# Side-chain replacements in a nanobody against a SunI-like PH domain

The target is a sublancin immunity protein SunI-like PH domain-containing protein from an unclassified Bacillus.

Target sequence: MTVEIMDNEDFIILKWQLSHIEIPKNDILSIKQDDTYAGDPSATVRLGFPYASTDRLLIETRHDKYLVFTNESPKFLRILQTEVK

Starting nanobody (VHH): QVQLVESGGGLVQAGGSLRLSCAASGRTSSLDTIGWFRQAPGKEREIVGAIYLKIDSTYYADSVRGRVTISRDYAQNTVYLQMNSLKPEDTAVYYCAATTIFYPAERLSRSTFDYWGQGTQVTVSS

Predicted starting complex, target first:
């Protein structure tokens, strides 16, 4: 079971267990790799399991900080790199 | 902790080509993105393009449409800017820049990069 990421024309969609989160692409400010096992405690939303993952992506948006535990960082970054122009 | 050195600038005739190099040293494993910027006399420094090192994806500004290519050499920690069909308006100081933070392409700007080279002059004569 892993955190899923998709996109559509205007949104990034994150799914984890019962959570379904839509983030407007224009709200995404930056993504940092977190070095710590448990990740940045200031994150307002946490998705995935730390013990089952190699990467901690801190997605900063205008409204929330999303901490994602994943083994698939390149997939996340590729979707997040592409945007509306 | 990261040093960037540009090379390859010079004088070239319109229609010509030039390849700029950006050699990175220091703690380069933490880098996420290397960008190329340019600054013409009297103008603001503007992005030319960038490469996202972790996904090998490139971004190019509209102003250089199809005339530039960014590539890298992992063994030498070097990023290249190949410029073709050069025009007098391409005359500028070209800068290499780097950041450890991923930004969506539309947010890439001078302020999103933390490490900068000294610049290399490119002059395109008619």

The site spans a target strand, Leu29 to Gln33, and a helix bearing Pro74, Leu77, Arg78 and Gln81. Initially, the binder's CDR2 covers the helix while CDR3 follows the strand, where binder Phe102 pairs its backbone with that of target Ile31. Numbering is sequential along each chain and follows no antibody scheme.

All structures and binding effects are predictions from modeled interfaces, not measurements.

## 1. K54Y

The modeled complex suggests that K54Y tightens binding relative to the starting design. In CDR2, Lys54 only grazes target Gln33 and Leu77, whereas Tyr54 lies against Pro74 and Leu77 and hydrogen-bonds to Ser73. An aromatic ring probably suits this nonpolar patch better than a flexible, charged chain. This variant becomes the working design.

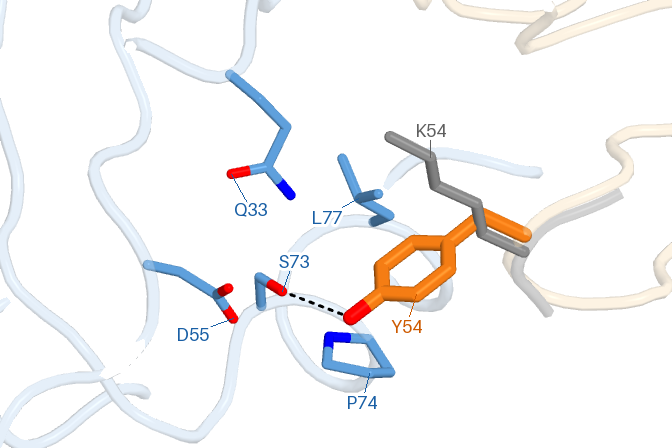
K54Y beside target Gln33, Ser73, Pro74 and Leu77, with the old side chain gray, the new one orange and target residues blue. These views use one predicted model apiece and draw its polar contacts as dashes; the text follows the consensus of the predictions, so the two can differ.

## 2. I55Q

Swapping in I55Q is predicted to give a far weaker binder than the working design. Ile55 in CDR2 nestles among target Pro74, Leu77, Arg78 and Gln81, and with glutamine no reliable pose emerges. A polar amide may be a poor substitute for that branched hydrocarbon, so Ile55 stays.

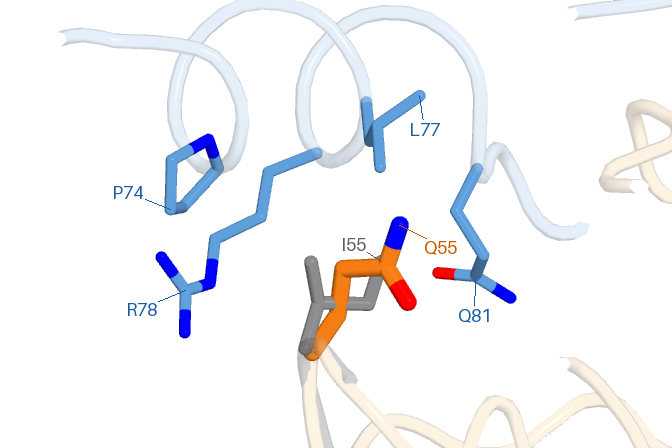
I55Q laid onto the earlier pose, with target Pro74, Leu77, Arg78 and Gln81.

## 3. Y103D

With Y103D applied, binding is expected to fall sharply. Tyr103 in CDR3 rests on Ser30 of the target strand, but the aspartate variant cannot be placed with confidence. Losing the ring, adding a charge or both could be responsible.

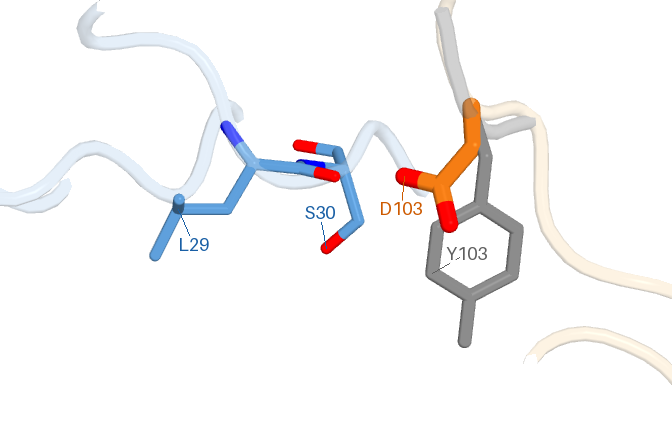
Y103D laid onto the earlier pose, near target Leu29 and Ser30.

## 4. R107G

In our computational screen, R107G is predicted to weaken binding. Arg107 in CDR3 hydrogen-bonds to the backbone of target Asn26 and Ile28 and leans on Leu29, while glycine holds no steady contact. Those interactions apparently outweigh any repulsion from nearby target Arg62, and arginine is kept.

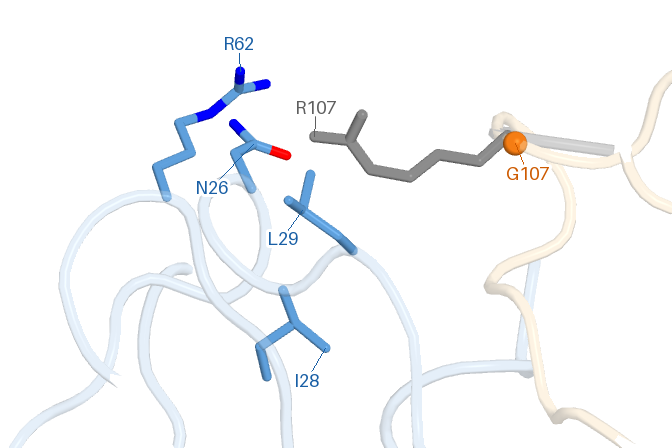
R107G with target Asn26, Ile28, Leu29 and Arg62.

## 5. Y103W

Modeling suggests that Y103W greatly loosens binding. Tyrosine sits against target Ser30, whereas tryptophan leaves the pose uncertain. Being aromatic seems insufficient here, and the larger ring may not fit.

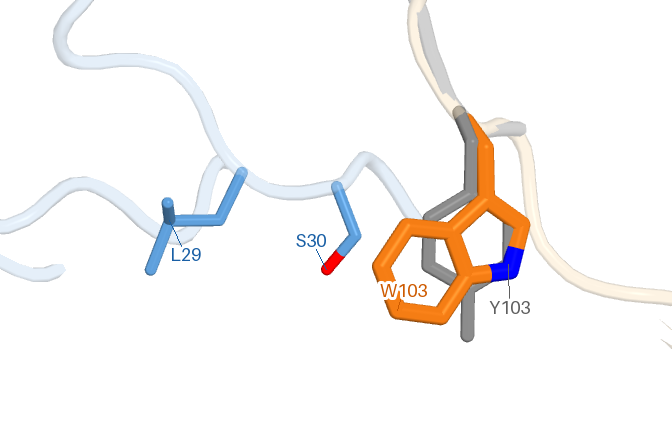
Y103W superposed on the earlier pose, near target Leu29 and Ser30.

## 6. Y103F

Swapping in Y103F is expected to leave a much weaker binder. Only the hydroxyl is removed from the ring facing target Ser30, yet no dependable pose results. Tyrosine shows no hydrogen bond to the target, so the contacts do not explain the loss.

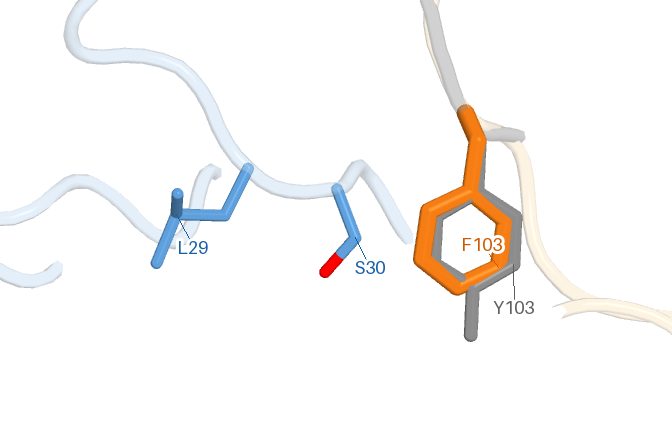
Y103F laid onto the earlier pose, beside target Leu29 and Ser30.

## 7. Y103I

With Y103I applied, predicted binding is greatly reduced. Trading the ring on target Ser30 for a branched aliphatic chain again leaves the complex poorly defined. Hydrophobicity alone appears inadequate, and the working design retains Tyr103.

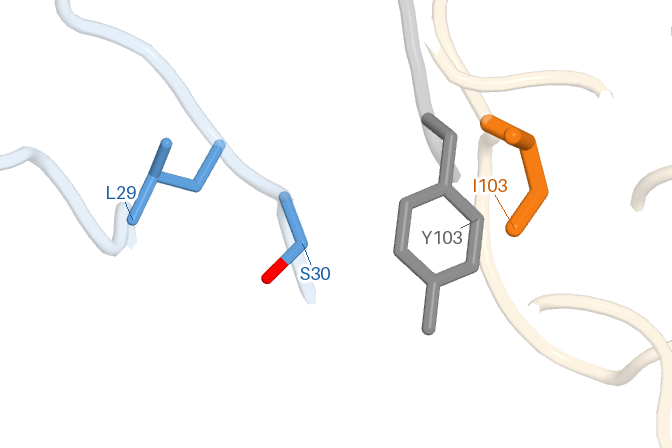
Y103I superposed on the earlier pose, beside target Leu29 and Ser30.

## 8. E106S

Our screen predicts that E106S strengthens binding by a large margin. At this CDR3 position, glutamate merely brushes target Asn26, and serine brushes Thr82. Elsewhere, binder Tyr59, Phe102 and Pro104 gain packing on target Glu83, Gln81 and Ile28 respectively, although Tyr54 loses its hydrogen bond.

Glu106 lies near target Glu83 in the starting model, so relief of charge repulsion is a plausible cause. E106S joins K54Y in the working design.

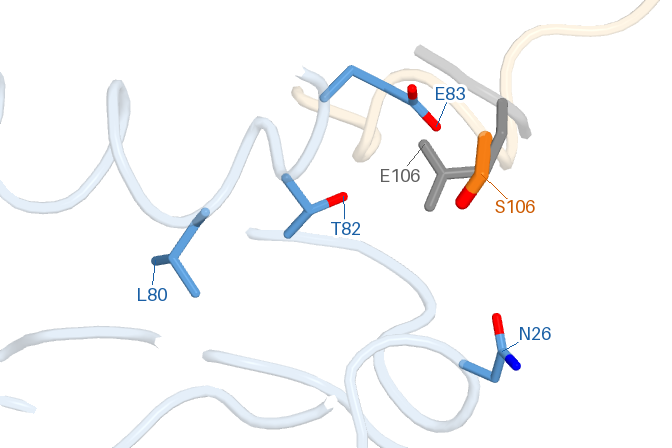
E106S with target Asn26, Leu80, Thr82 and Glu83.

## 9. A105P

The modeled complex suggests that A105P loosens binding. Ala105 in CDR3 forms a backbone-to-backbone hydrogen bond with target Gln81 and touches Glu83, whereas proline only packs against Gln81. Proline has no backbone NH to donate, which may explain the loss in this pose. The working design is unchanged.

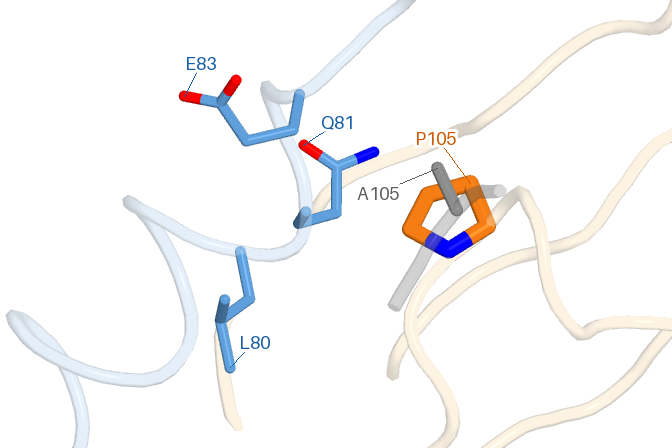
A105P with target Leu80, Gln81 and Glu83.

## 10. Y103F

Swapping in Y103F, now alongside Ser106, is predicted to give a weaker binder. This time phenylalanine rests on target Ser30 just as tyrosine does. The hydroxyl again seems to matter, though the contacts do not show why.

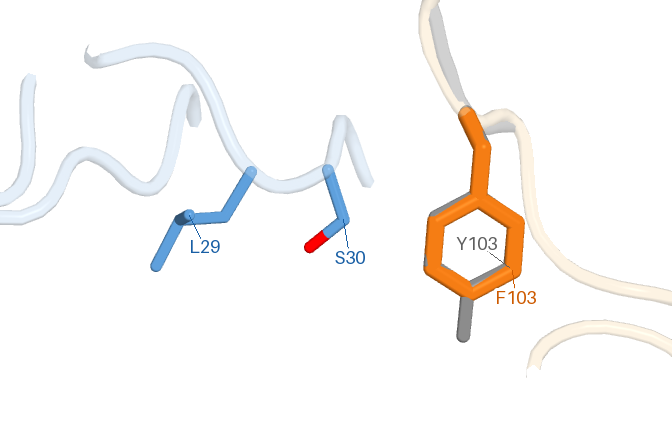
Y103F with target Leu29 and Ser30.

## 11. S30R

With S30R applied to the binder's CDR1, binding is expected to stay about the same. Neither serine nor arginine makes a lasting target contact in this pose, which fits the neutral result. The variant is not adopted.

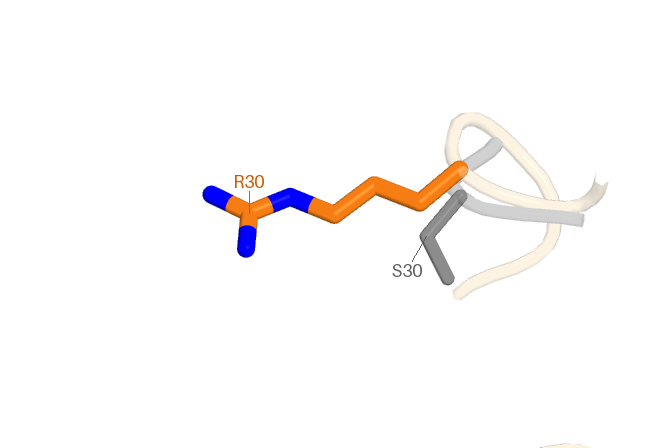
S30R, with no target residue close enough to draw.

## 12. Y52R+Y54N+S57H+A105M

In our screen, Y52R+Y54N+S57H+A105M is predicted to weaken binding. The pose shifts, and CDR2 positions 52 and 57 give up their contacts with target Gln81. Binder Asn54 hydrogen-bonds to Gln81 instead of covering Pro74 and Leu77, while the backbone bond from position 105 moves to target Lys85.

Binder Ile55 also leaves Pro74 and Leu77. Uncovering that nonpolar patch may be costly, but no single replacement can be blamed.

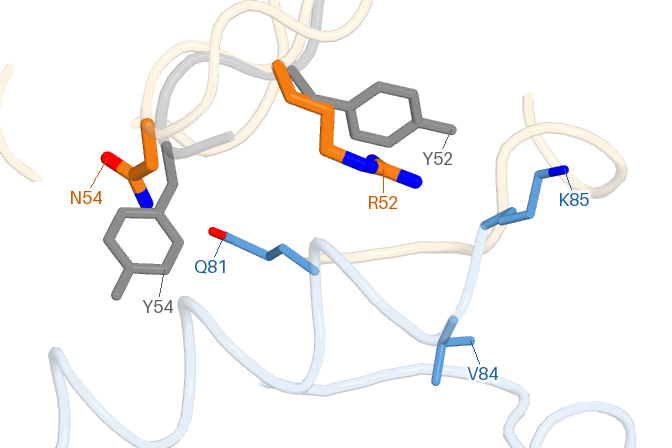
Y54N and Y52R, with the old binder laid onto the new pose, near target Gln81, Val84 and Lys85.

## 13. D32L

The modeled complex suggests that D32L loosens binding. Asp32 in CDR1 has no stable target contact, whereas leucine reaches target Leu77. However, the pose shifts, and binder Ile55 loses its packing on Pro74 and Leu77 and its backbone hydrogen bond to Arg78. The new contact apparently does not repay those losses.

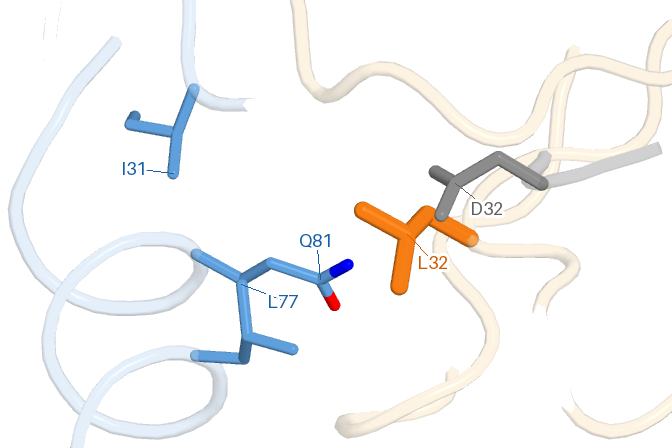
D32L with target Ile31, Leu77 and Gln81.

## 14. S30R+D32L+I101T+A105P

Swapping in S30R+D32L+I101T+A105P is predicted to give a stronger binder. In a shifted pose, two previously idle CDR1 positions engage: Arg30 forms a salt bridge with target Asp35 and a backbone hydrogen bond to Gln33, and Leu32 meets target Leu77. Binder Thr101 settles against target Lys32, which isoleucine only skims. Position 105 trades its bond with target Gln81 for packing on Val84, joined there by binder Tyr52 and Ile55.

Alone, S30R is neutral, D32L and A105P are unfavorable, and I101T is untested. The replacements may support one another in the new pose, but none can take individual credit. All four enter the working design.

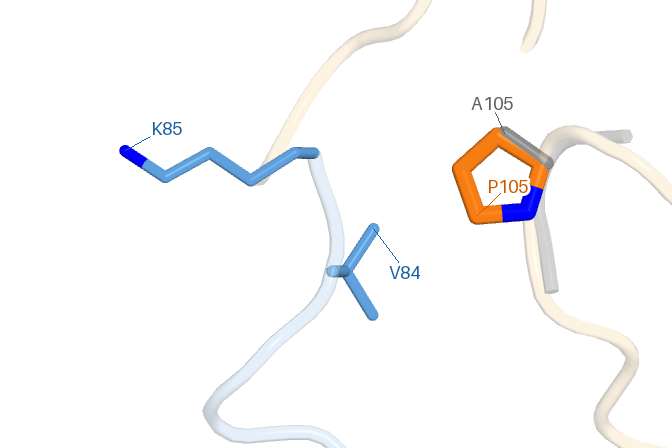
A105P, with the old binder laid onto the new pose, near target Val84 and Lys85.

## 15. Y54W

With Y54W applied, binding is expected to drop steeply. Tryptophan covers target Pro74, Leu77 and Arg78 as tyrosine does, but binder Arg30 and Thr100 lose their backbone hydrogen bonds to target Gln33. Extra bulk against the helix may disturb the fit along the strand.

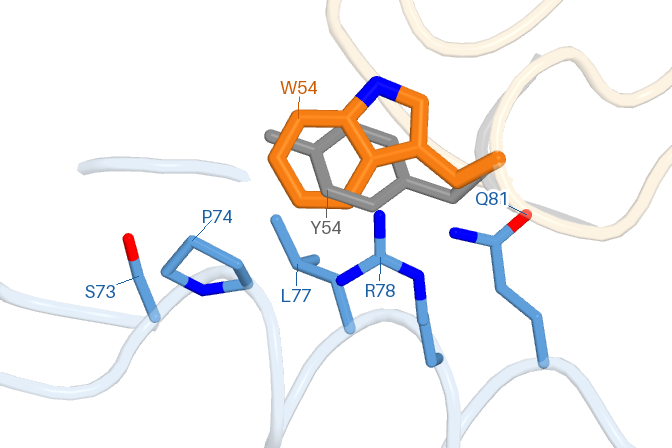
Y54W with target Ser73, Pro74, Leu77, Arg78 and Gln81.

## 16. Y54F+Y59K+T100R+F102Y

Our screen predicts that Y54F+Y59K+T100R+F102Y leaves binding essentially unchanged. Binder Phe54 and Tyr102 preserve the contacts of the rings they replace. Lys59 gains packing on target Val84, while Arg100 lacks threonine's backbone bond to target Gln33. Gains and losses may cancel, and the variant is not carried forward.

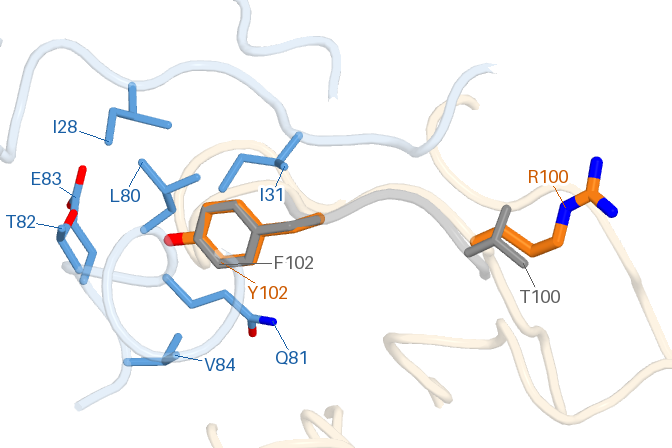
F102Y and T100R with target residues including Ile31, Gln81 and Val84.

## 17. L32Y

The modeled complex suggests that L32Y loosens binding. Either side chain reaches target Leu77, but with tyrosine, binder Tyr52 and Ile55 come away from target Val84. The larger residue may nudge CDR2 out of place, so leucine stays.

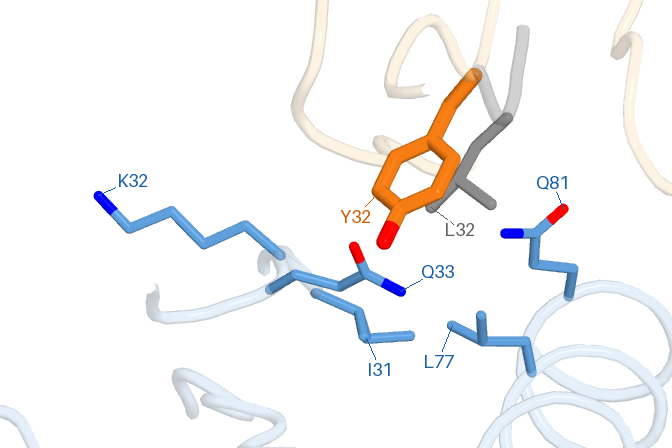
L32Y with target Ile31, Lys32, Gln33, Leu77 and Gln81.

## 18. T101R

Swapping in T101R is expected to leave a far weaker binder. Like threonine, arginine lies against target Lys32, but it brings a positive charge that probably repels the lysine. Binder Thr100 also loses its bond to target Gln33, and Tyr52 and Ile55 lose contact with target Val84.

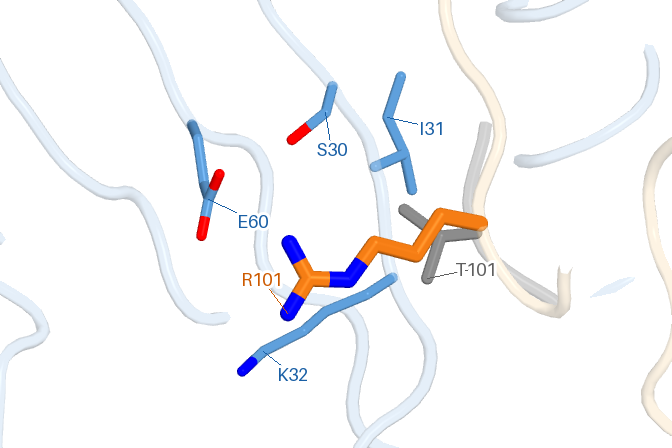
T101R with target Ser30, Ile31, Lys32 and Glu60.

## 19. R30G+Y54K+T101Q+P105G

With R30G+Y54K+T101Q+P105G applied, predicted binding is greatly reduced. The pose shifts, and the glycines forfeit Arg30's salt bridge to target Asp35 and Pro105's packing on target Val84. Binder Lys54 keeps target Leu77 but leaves Pro74 and Arg78, while Gln101 still meets target Lys32.

New salt bridges, from binder Lys54 to target Asp55 and binder Arg27 to target Asp35, apparently cannot offset the lost packing and added flexibility. The individual effects cannot be separated.

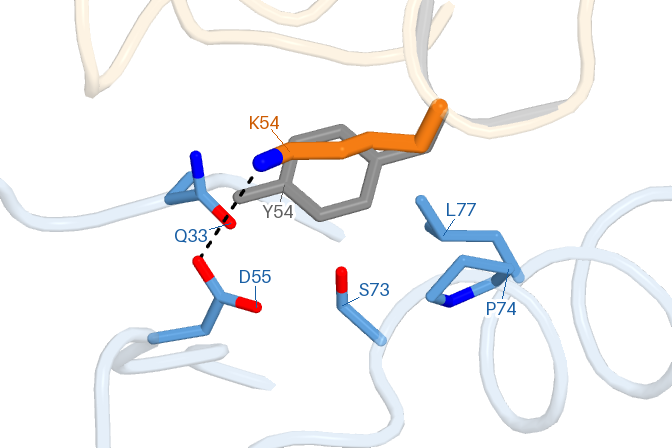
Y54K, with the old binder laid onto the new pose, near target Asp55, Pro74 and Leu77.

## What the predictions favor

The best design is variant 14, which carries S30R+D32L+K54Y+I101T+A105P+E106S and is predicted to bind far better than the starting nanobody.

Final sequence: QVQLVESGGGLVQAGGSLRLSCAASGRTSRLLTIGWFRQAPGKEREIVGAIYLYIDSTYYADSVRGRVTISRDYAQNTVYLQMNSLKPEDTAVYYCAATTTFYPPSRLSRSTFDYWGQGTQVTVSS

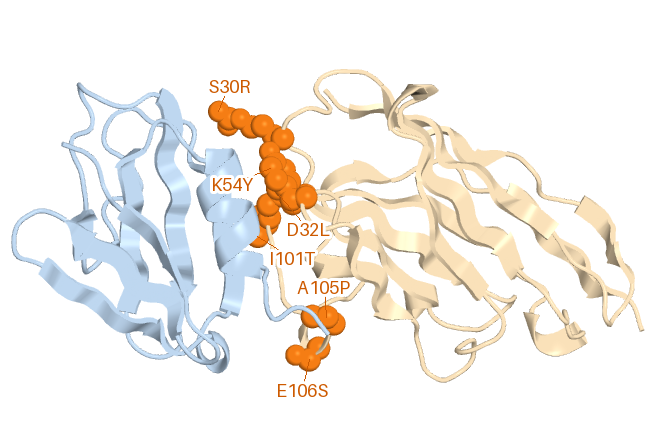
The final complex, with the target pale blue, the binder pale orange and side chains that differ from the start as orange spheres.

The predictions favor a binder that holds both strand and helix. Along the strand, binder Phe102 and Thr100 make backbone hydrogen bonds to target Ile31 and Gln33, and Arg107 bonds to the backbone of target Leu29. Position 103 prefers tyrosine over every alternative tried. Binder Arg30 pairs with target Asp35, though only in the shifted pose.

Around the helix, the models favor nonpolar surfaces of moderate size: a single aromatic ring at binder position 54 over target Pro74, Leu77 and Arg78, leucine at 32, and Tyr52, Ile55, Phe102 and Pro105 around target Val84. Leu32 and Pro105 are favored only as part of the combined change.

The predictions argue against extra bulk at binder positions 32 and 54, glutamine at 55 and glycine at 107. They also favor small, neutral side chains near certain target charges: threonine over arginine at 101, beside target Lys32, and serine over glutamate at 106, which starts near target Glu83.